# Mutating an antibody Fv against a DUF2750 protein

Target, a DUF2750 domain-containing protein from Alteromonadaceae (residues unprefixed): MTNKNDVIAQSDPQSRYLFFMQSAVDHQEIWILNDSDGCVMFNTDDEDCVPVWPSQEHAQAWAVDEWQDCEAKSIELKVWLERWTRGLEGDELAVVVFPNIEQEGYVMDPEELDAALRKKMNKQQSR

Starting Fv (heavy chain H:, light chain L:, each numbered sequentially): VH: EVQLQQSGPELVKPGASVKVSCKASGYDFDIGAMYWVKQNHGESLEWIAYIYRLLSRAFYNQKFQGKATVTLDKSSSTAFMHLNSLTSEDSAVYYCARRDYPEIFWGQGTLVTVSA VL: QAVVTQESALTTSPGETVTLTCRSSTGAVTEEEKANWVQEKPDHLFSGLIGVTSYRFPGVPARFSGSLTGDKAVLTITGAQTEDEAIYFCALSHRHRSVFGGGTKLTVL

Modelled complex:
């Protein structure tokens, strides 16, 4: 049974962002897409971005049409915070969080995403 | 100090292929992209490709699409550029350059000579 | 699409101030077009000088400076030295895209 109309994936960018933040902290992972040439990127007039998803299923469901041969890959949240934040910052790349099929979503600097994730983690641990 | 060591000069025949290597040393290899640049007969410079090392993702100048392929071996901190179907127009010095924002470090160059 | 234009040659004397320019065919050079300056000395020896328009790389002599002036990027050598005789390339970069100028041959007599 296919879930082609996942409610959260069709919600507004703010709702997708909040869902992503919760999922990333709950599961301690962030999902990207790879093709044979590496990590999938979105290149716009304003920003070069790396798209991220809250789960394998959401990343893989996005990968349709010309992206159908892409594979979802998880990155441990610890590795993201230790390596990806500074790597993306140094490469002047942004992150687009949980994009829809039109490649729209919250666009954040890596430092902003890092700070938000750490704040979310601290709130959950202090309970 | 950051250093980029490129492979040595190549003398090849038309129609052959060549693979140029660029090994980075003295630096954390998770950060910084690399450029590949062609210098024609000691004058003009042309950007060939840009590879994000973290992402293993390359972008190419349209003029080199299909001619050049860049790859990365993260375990050896080495980037590679493969040039195929060589002609005399491909005879040049080829450079790798590493971006470590806001700096750029250049390799010493690799002379490729295509001669019948 | 963009064409980056530099003076083909300039001549100066030791101790003089010389200014090299870098223009874009698409309009004024702004902070968004990160200007990079590279020195080529004999035997294809390339050394980065200036990045992000005005950032002087470590080890580059203080006589080298970069700026935006009017609608162009500028490399200024204040008190040129004989060892500054070289070819100077400007590259204008926007994200992962770069366009090189034709280079300026600086002669110091």
């Amino acid at each position: 049974m296919t879930n082609k109309n996942d409610v959260i994936a069709q919600s507004d960018p703010q709702s997708r962002y909040l869902f992503f933040m919760q999922s990333a902290v709950d599961h301690q992972e962030i999902w990207i897409l790879n093709d044979s040439d590496g990590c999938v990127m979105f290149n716009t007039d304003d920003e070069d971005c790396v798209p991220v998803w809250p789960s394998q299923e959401h990343a893989q469901a996005w990968a349709v049409d010309e992206w159908q041969d892409c594979e979802a890959k998880s990155i441990e949240l610890k590795v993201w915070l230790e390596r990806w934040t500074r790597g993306l910052e140094g490469d002047e790349l942004a992150v687009v969080v949980f994009p829809n099929i039109e490649q729209e979503g919250y666009v954040m600097d890596p430092e902003e995403l890092d700070a938000a994730l750490r704040k979310k983690m601290n709130k959950q641990q202090s309970r | 100090e950051v250093q980029l060591q490129q492979s040595g000069p190549e003398l090849v025949k038309p129609g052959a292929s060549v693979k140029v290597s660029c090994k980075a040393s003295g630096y954390d290899f998770d950060i910084g992209a690399m450029y590949w640049v062609k210098q024609n007969h000691g004058e003009s410079l042309e950007w060939i490709a840009y590879i994000y090392r973290l992402l293993s993702r390359a972008f190419y100048n349209q003029k080199f699409q299909g001619k050049a392929t860049v790859t990365l071996d993260k375990s050896s901190s080495t980037a590679f550029m493969h040039l195929n179907s060589l002609t005399s127009e491909d005879s040049a010095v080829y450079y790798c350059a590493r971006r470590d924002y806001p700096e750029i470090f250049w390799g010493q160059g690799t002379l490729v000579t295509v001669s019948a | 699409q963009a064409v980056v234009t530099q003076e083909s040659a300039l001549t100066t004397s030791p101790g003089e101030t010389v200014t090299l320019t870098c223009r874009s065919s698409t309009g004024a050079v702004t902070e968004e077009e990160k200007a990079n300056w590279v020195q080529e000395k004999p035997d294809h020896l390339f050394s980065g000088l200036i990045g992000v328009t005005s950032y002087r790389f470590p080890g580059v002599p203080a006589r080298f400076s970069g700026s935006l002036t009017g609608d162009k990027a500028v490399l200024t050598i204040t008190g040129a030295q004989t060892e500054d005789e070289a070819i100077y390339f400007c590259a204008l970069s926007h994200r992962h895209r770069s366009v090189f100028g034709g280079g300026t041959k600086l002669t110091v007599l």

All structures and binding changes described here were computed predictions, not experimental observations.

## 1. H:D28G/H:S56A/H:F59Y/L:R95K

In the starting template, H:D28 formed a salt bridge with R86, H:S56 grazed D37 and G38, and H:F59 lay against M41 and N43. L:R95 contacted T44 through E47 and paired with D48.

Predicted binding was about unchanged, and the template was kept. In a different pose, H:G28 and H:A56 had no lasting contacts, H:Y59 hydrogen-bonded to D48, and L:K95 made a backbone hydrogen bond with E92. The new bonds may have offset the lost ones.

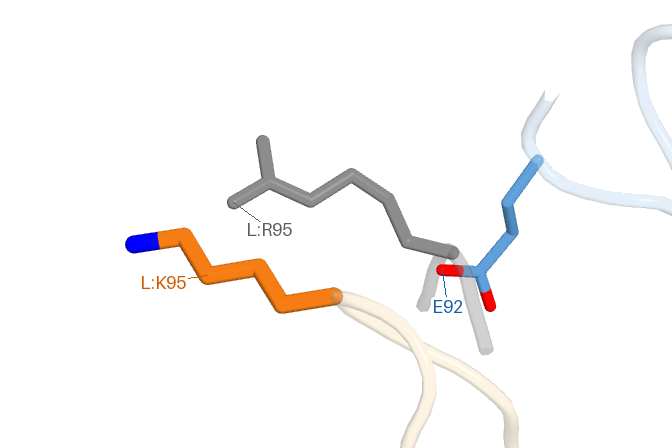
L:R95K near E92, with the template overlaid on the mutant's pose (old side chain gray, new orange, target blue). Dashes in these pictures mark polar contacts in a single prediction; the discussion ignores those that don't recur across predictions.

## 2. H:I31M/H:R53P/L:K34E/L:H96Y

H:I31 rested on R86, H:R53 had no stable contact, L:K34 brushed E92, and L:H96 hydrogen-bonded to D48.

A predicted gain made this mutant the template. H:M31 reached both R83 and R86, L:Y96 hydrogen-bonded to D91, and H:Y50 gained a hydrogen bond to D48. These additions may have outweighed the like charges of L:E34 and E92, although no single mutation could be credited.

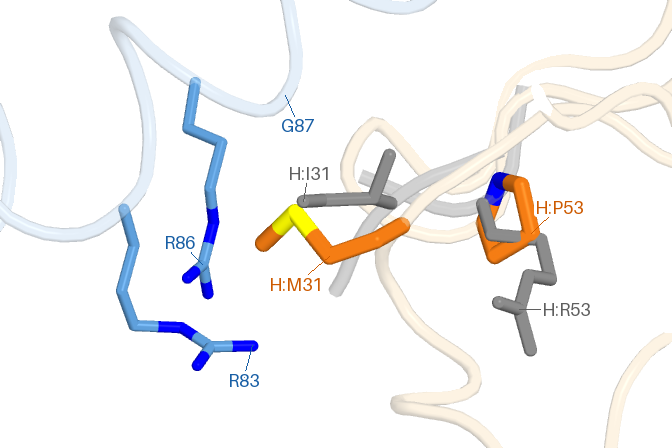
H:I31M/H:R53P with R83, R86 and G87.

## 3. L:R95G/L:Y96F

L:R95 now lay against E47 and D48 and hydrogen-bonded to the E92 backbone, while L:Y96 bonded to D91.

The pair gave a predicted loss and was dropped. L:G95 had no lasting contact, L:F96 rested on E47 and D48, and H:Y50 and H:Y52 lost their hydrogen bonds to D48. Removing two hydrogen-bond donors probably suited this acidic patch poorly.

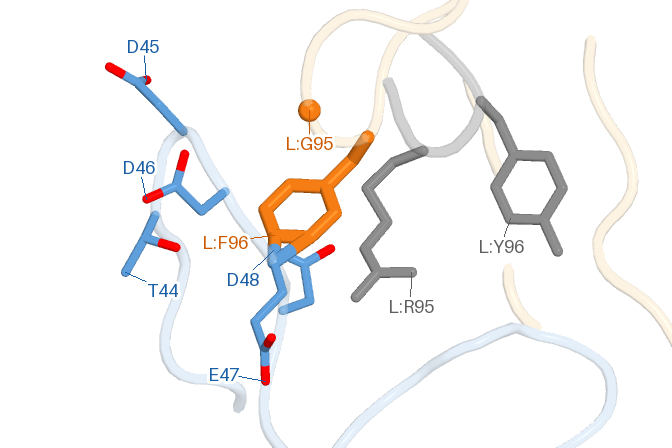
L:R95G/L:Y96F beside T44 through D48, with the template overlaid on the mutant's pose.

## 4. H:D30Y

H:D30 formed a salt bridge with R83 on a target helix.

The predicted loss was large, and the template stood. H:Y30 still touched R83 but could not complement its charge, which suggested that packing was no substitute for the ion pair. The bond between H:Y50 and D48 also disappeared.

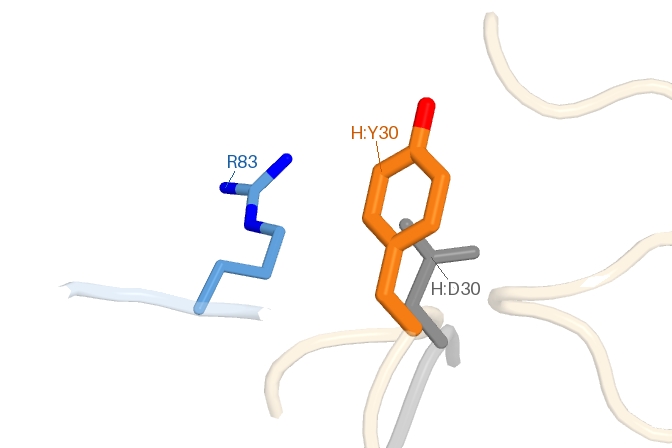
H:D30Y beside R83.

## 5. L:E34K/L:H94K

L:E34 sat near the similarly charged E92, and L:H94 rested on D46.

Predicted binding stayed about level, so neither mutation was kept. L:K34 and L:K94 formed salt bridges with E92 and D46, respectively. The contacts did not explain why these brought no benefit.

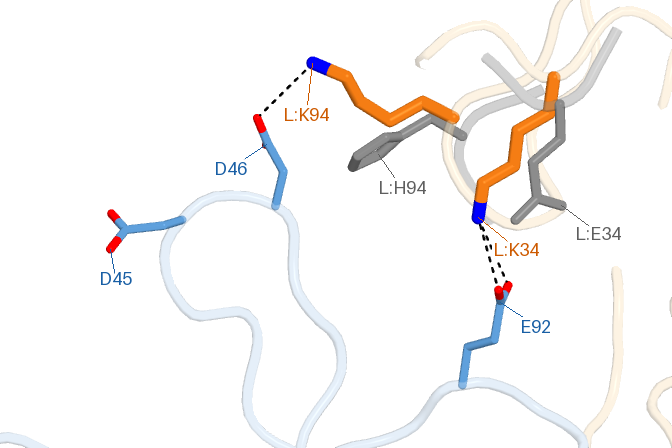
L:E34K/L:H94K with D45, D46 and E92.

## 6. H:R57Y

H:R57, in CDR-H2, formed a salt bridge with D35, lay against D37 and M41, and hydrogen-bonded to the backbone of G38 and C39.

A large predicted loss followed, and arginine was retained. The mutant could not be placed reliably on the target. Tyrosine presumably could not replace a side chain that supplied both a positive charge and several hydrogen-bond donors.

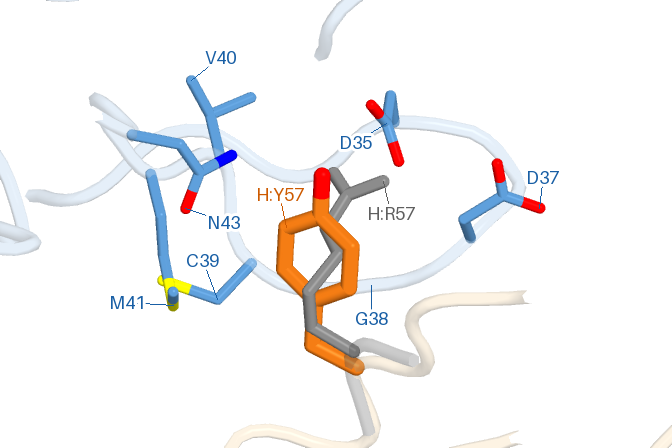
H:R57Y with D35, D37 through M41, and N43.

## 7. H:Y101K

H:Y101, in CDR-H3, made only glancing contact with G90 and E92.

The mutation produced a predicted gain and entered the template. H:K101 lay along E92 and formed a salt bridge with it. The benefit likely came from exchanging a marginal aromatic contact for a complementary charge.

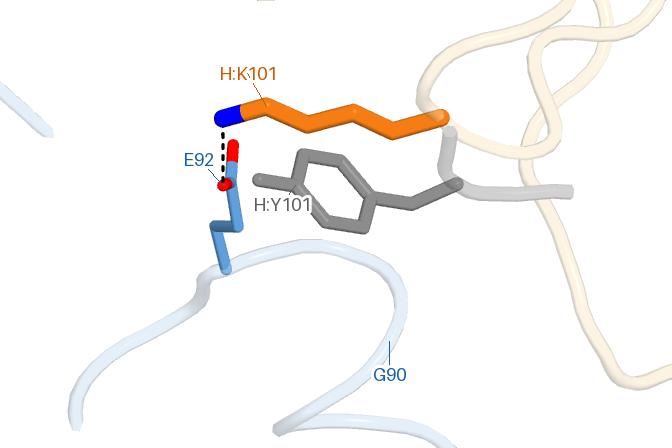
H:Y101K with G90 and E92.

## 8. H:S56D/L:R95K

H:S56 grazed D37 and G38. In this template, L:R95 rested on E92 and hydrogen-bonded to the backbone of D91 and E92.

With no clear predicted change, the template remained. H:D56 was as peripheral as the serine, perhaps too loosely engaged for its charge to matter, and L:K95 settled against D45.

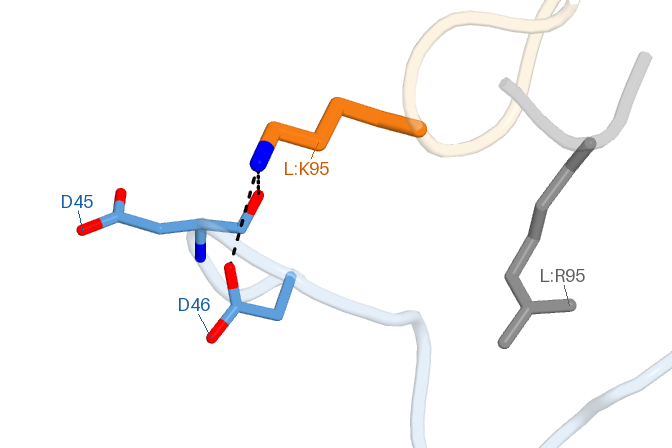
L:R95K near D45 and D46, with the template overlaid on the mutant's pose.

## 9. L:F57V/L:R95K

L:F57, in CDR-L2, had no persistent target contact, while L:R95 engaged D91 and E92.

The predicted effect was neutral, and the pair was set aside. L:V57 stayed out of the interface, and L:K95 lay against D45 and D46. Lysine apparently traded one acidic neighborhood for another.

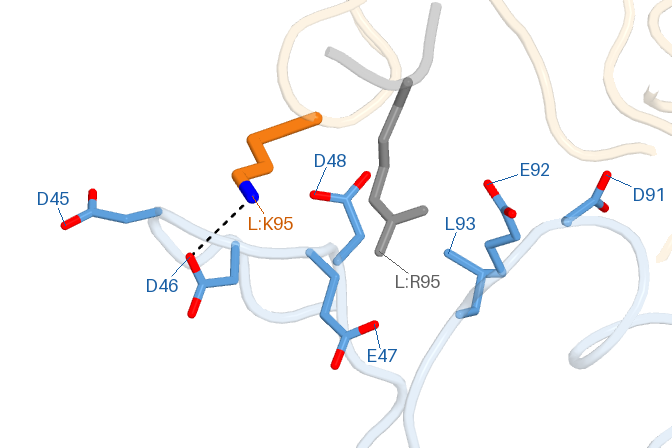
L:R95K with D45 through D48 and D91 through L93.

## 10. H:E103Q/L:R95K

H:E103, in CDR-H3, lacked a stable target partner, and L:R95 bonded to the backbone of D91 and E92.

Neither gain nor loss was predicted, leaving the template in place. H:Q103 remained disengaged, and L:K95 kept the E92 backbone bond, consistent with either basic residue serving here.

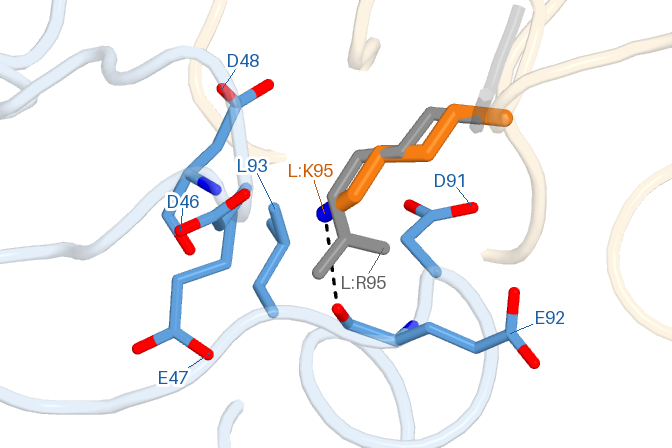
L:R95K with D46 through D48 and D91 through L93.

## 11. H:Y52F/H:R99V

H:Y52 nestled against M41, D91 and L93 and hydrogen-bonded to D48. H:R99 formed a salt bridge with E92.

The result was a predicted gain, and both mutations were carried forward. H:F52 kept the ring's packing without the hydrogen bond, and H:V99 had no lasting contact. The contacts alone did not explain the gain. Possibly H:K101 had made the arginine redundant, or the hydroxyl had been costly to bury.

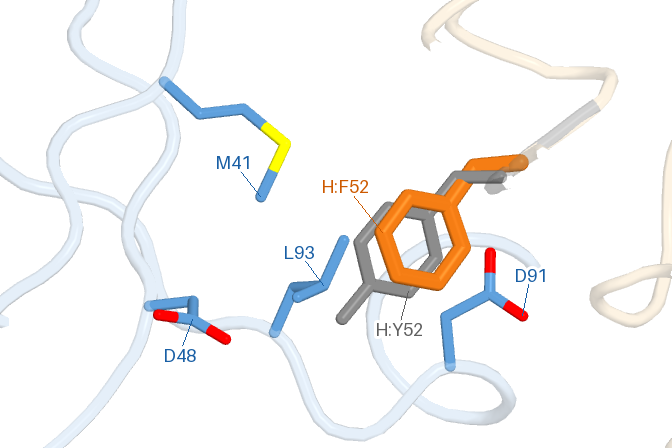
H:Y52F with M41, D48, D91 and L93.

## 12. H:M31H/H:R57W

H:M31 covered R83, R86 and G87, while H:R57 held D35, D37, M41 and the backbone of G38 and C39.

This mutant showed a large predicted loss and was discarded. No reliable binding mode emerged. Removal of the arginine was the likelier cause, given mutant 6, but H:M31H could have contributed.

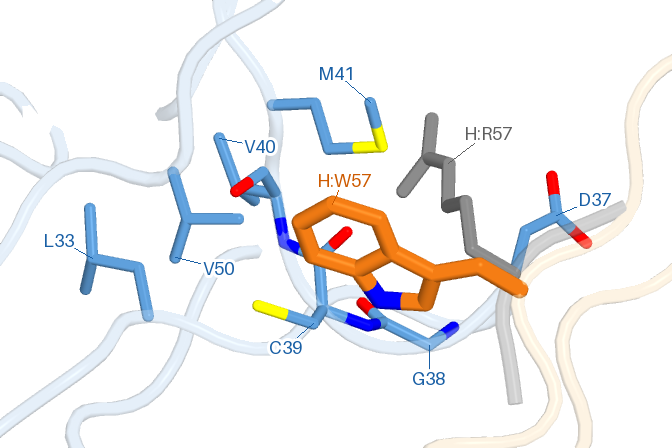
H:R57W near L33, D37 through M41, and V50, with the mutant overlaid on the template's pose.

## 13. H:D30R/H:A33L

In CDR-H1, H:D30 paired with R83, and the H:A33 backbone hydrogen-bonded to D91.

The template was retained after a large predicted loss. H:R30 put a positive charge beside R83, and H:L33 only brushed D91. Losing the ion pair probably hurt, as in mutant 4, and the bulkier leucine may have disrupted the backbone bond.

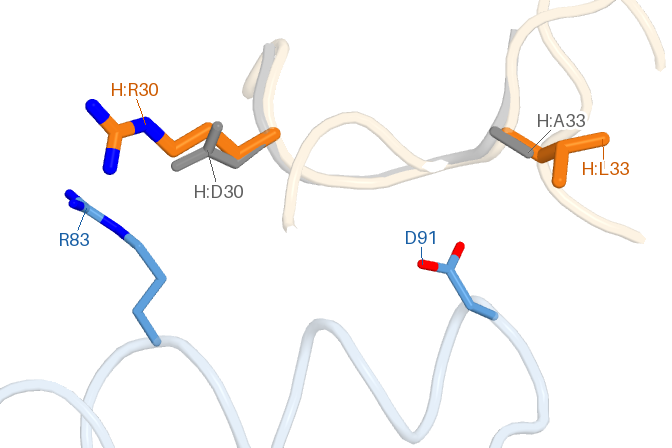
H:D30R/H:A33L with R83 and D91.

## 14. H:D28E/H:F52Y/H:L55W/H:F59T

H:D28 bridged R83 and R86, H:F52 contacted M41, D91 and L93, and H:F59 touched M41. H:L55 sat among C39, M41, V50 and W84, sharing a backbone hydrogen bond with C39.

Together the mutations caused a large predicted loss, and none was kept. H:E28 paired only with R83, and H:T59 disengaged. H:W55 kept the backbone bond but left V50 and extended to D91 and L93, while H:Y52 shifted to G87. Tryptophan may have crowded out the neighboring ring, though its effect was not isolated.

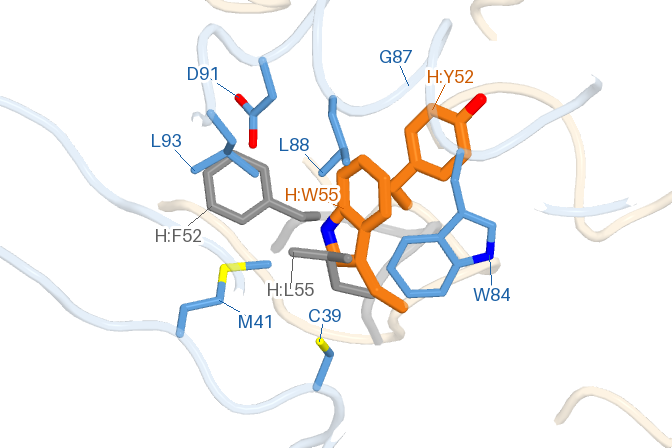
H:F52Y/H:L55W with C39, M41, W84, G87, L88, D91 and L93.

## 15. H:R57W

H:R57 paired with D35, lay against D37 and M41, and bonded to the backbone of G38 and C39.

The mutation brought a large predicted loss, so the template stood. Again, no dependable pose was found. This change sufficed for a severe loss without H:M31H, suggesting that aromatic bulk could not replace arginine's polar network.

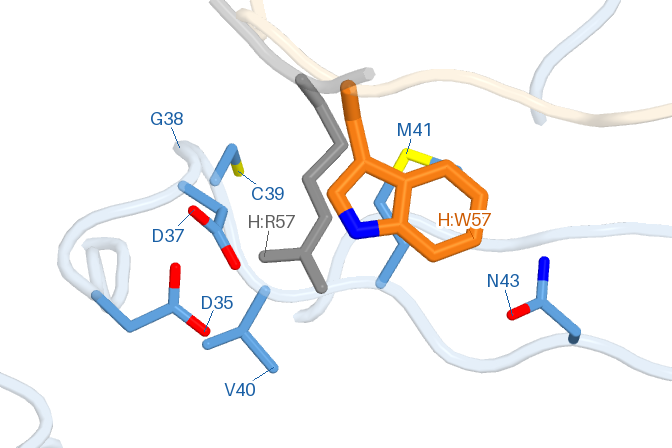
H:R57W with D35, D37 through M41, and N43.

## Final design and target preferences

Mutant 11 was the best design, carrying H:I31M/H:Y52F/H:R53P/H:R99V/H:Y101K/L:K34E/L:H96Y. It showed a large predicted gain over the start and a confidently modelled interface.

Final Fv: VH: EVQLQQSGPELVKPGASVKVSCKASGYDFDMGAMYWVKQNHGESLEWIAYIFPLLSRAFYNQKFQGKATVTLDKSSSTAFMHLNSLTSEDSAVYYCARVDKPEIFWGQGTLVTVSA VL: QAVVTQESALTTSPGETVTLTCRSSTGAVTEEEEANWVQEKPDHLFSGLIGVTSYRFPGVPARFSGSLTGDKAVLTITGAQTEDEAIYFCALSHRYRSVFGGGTKLTVL

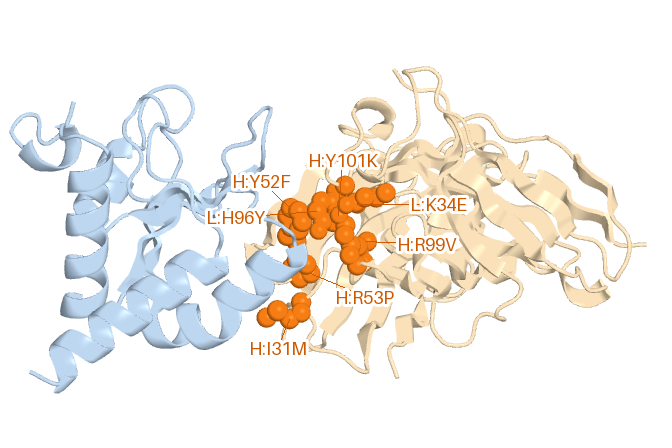
The final complex, with the target pale blue, the binder pale orange and side chains differing from the start as orange spheres.

The predictions favored locally matched charges: aspartate at H:30 for R83, arginine at H:57 for D35 and the adjoining backbone, and lysine at H:101 for E92. In the best design, nonpolar H:F52, H:L54 and H:L55 covered the patch formed by M41, V50, W84, L88 and L93. H:M31 on the helix, a small residue at H:33 and tyrosine at L:96 near D91 were supported only by combined mutations. L:95 tolerated lysine in place of arginine, while extra light-chain salt bridges brought no clear gain.

The predictions disfavored aromatic residues at H:57 and removal of the acid at H:30. Less certainly, they also argued against enlarging H:33 or H:55 and against stripping the hydrogen-bond donors from L:95 and L:96.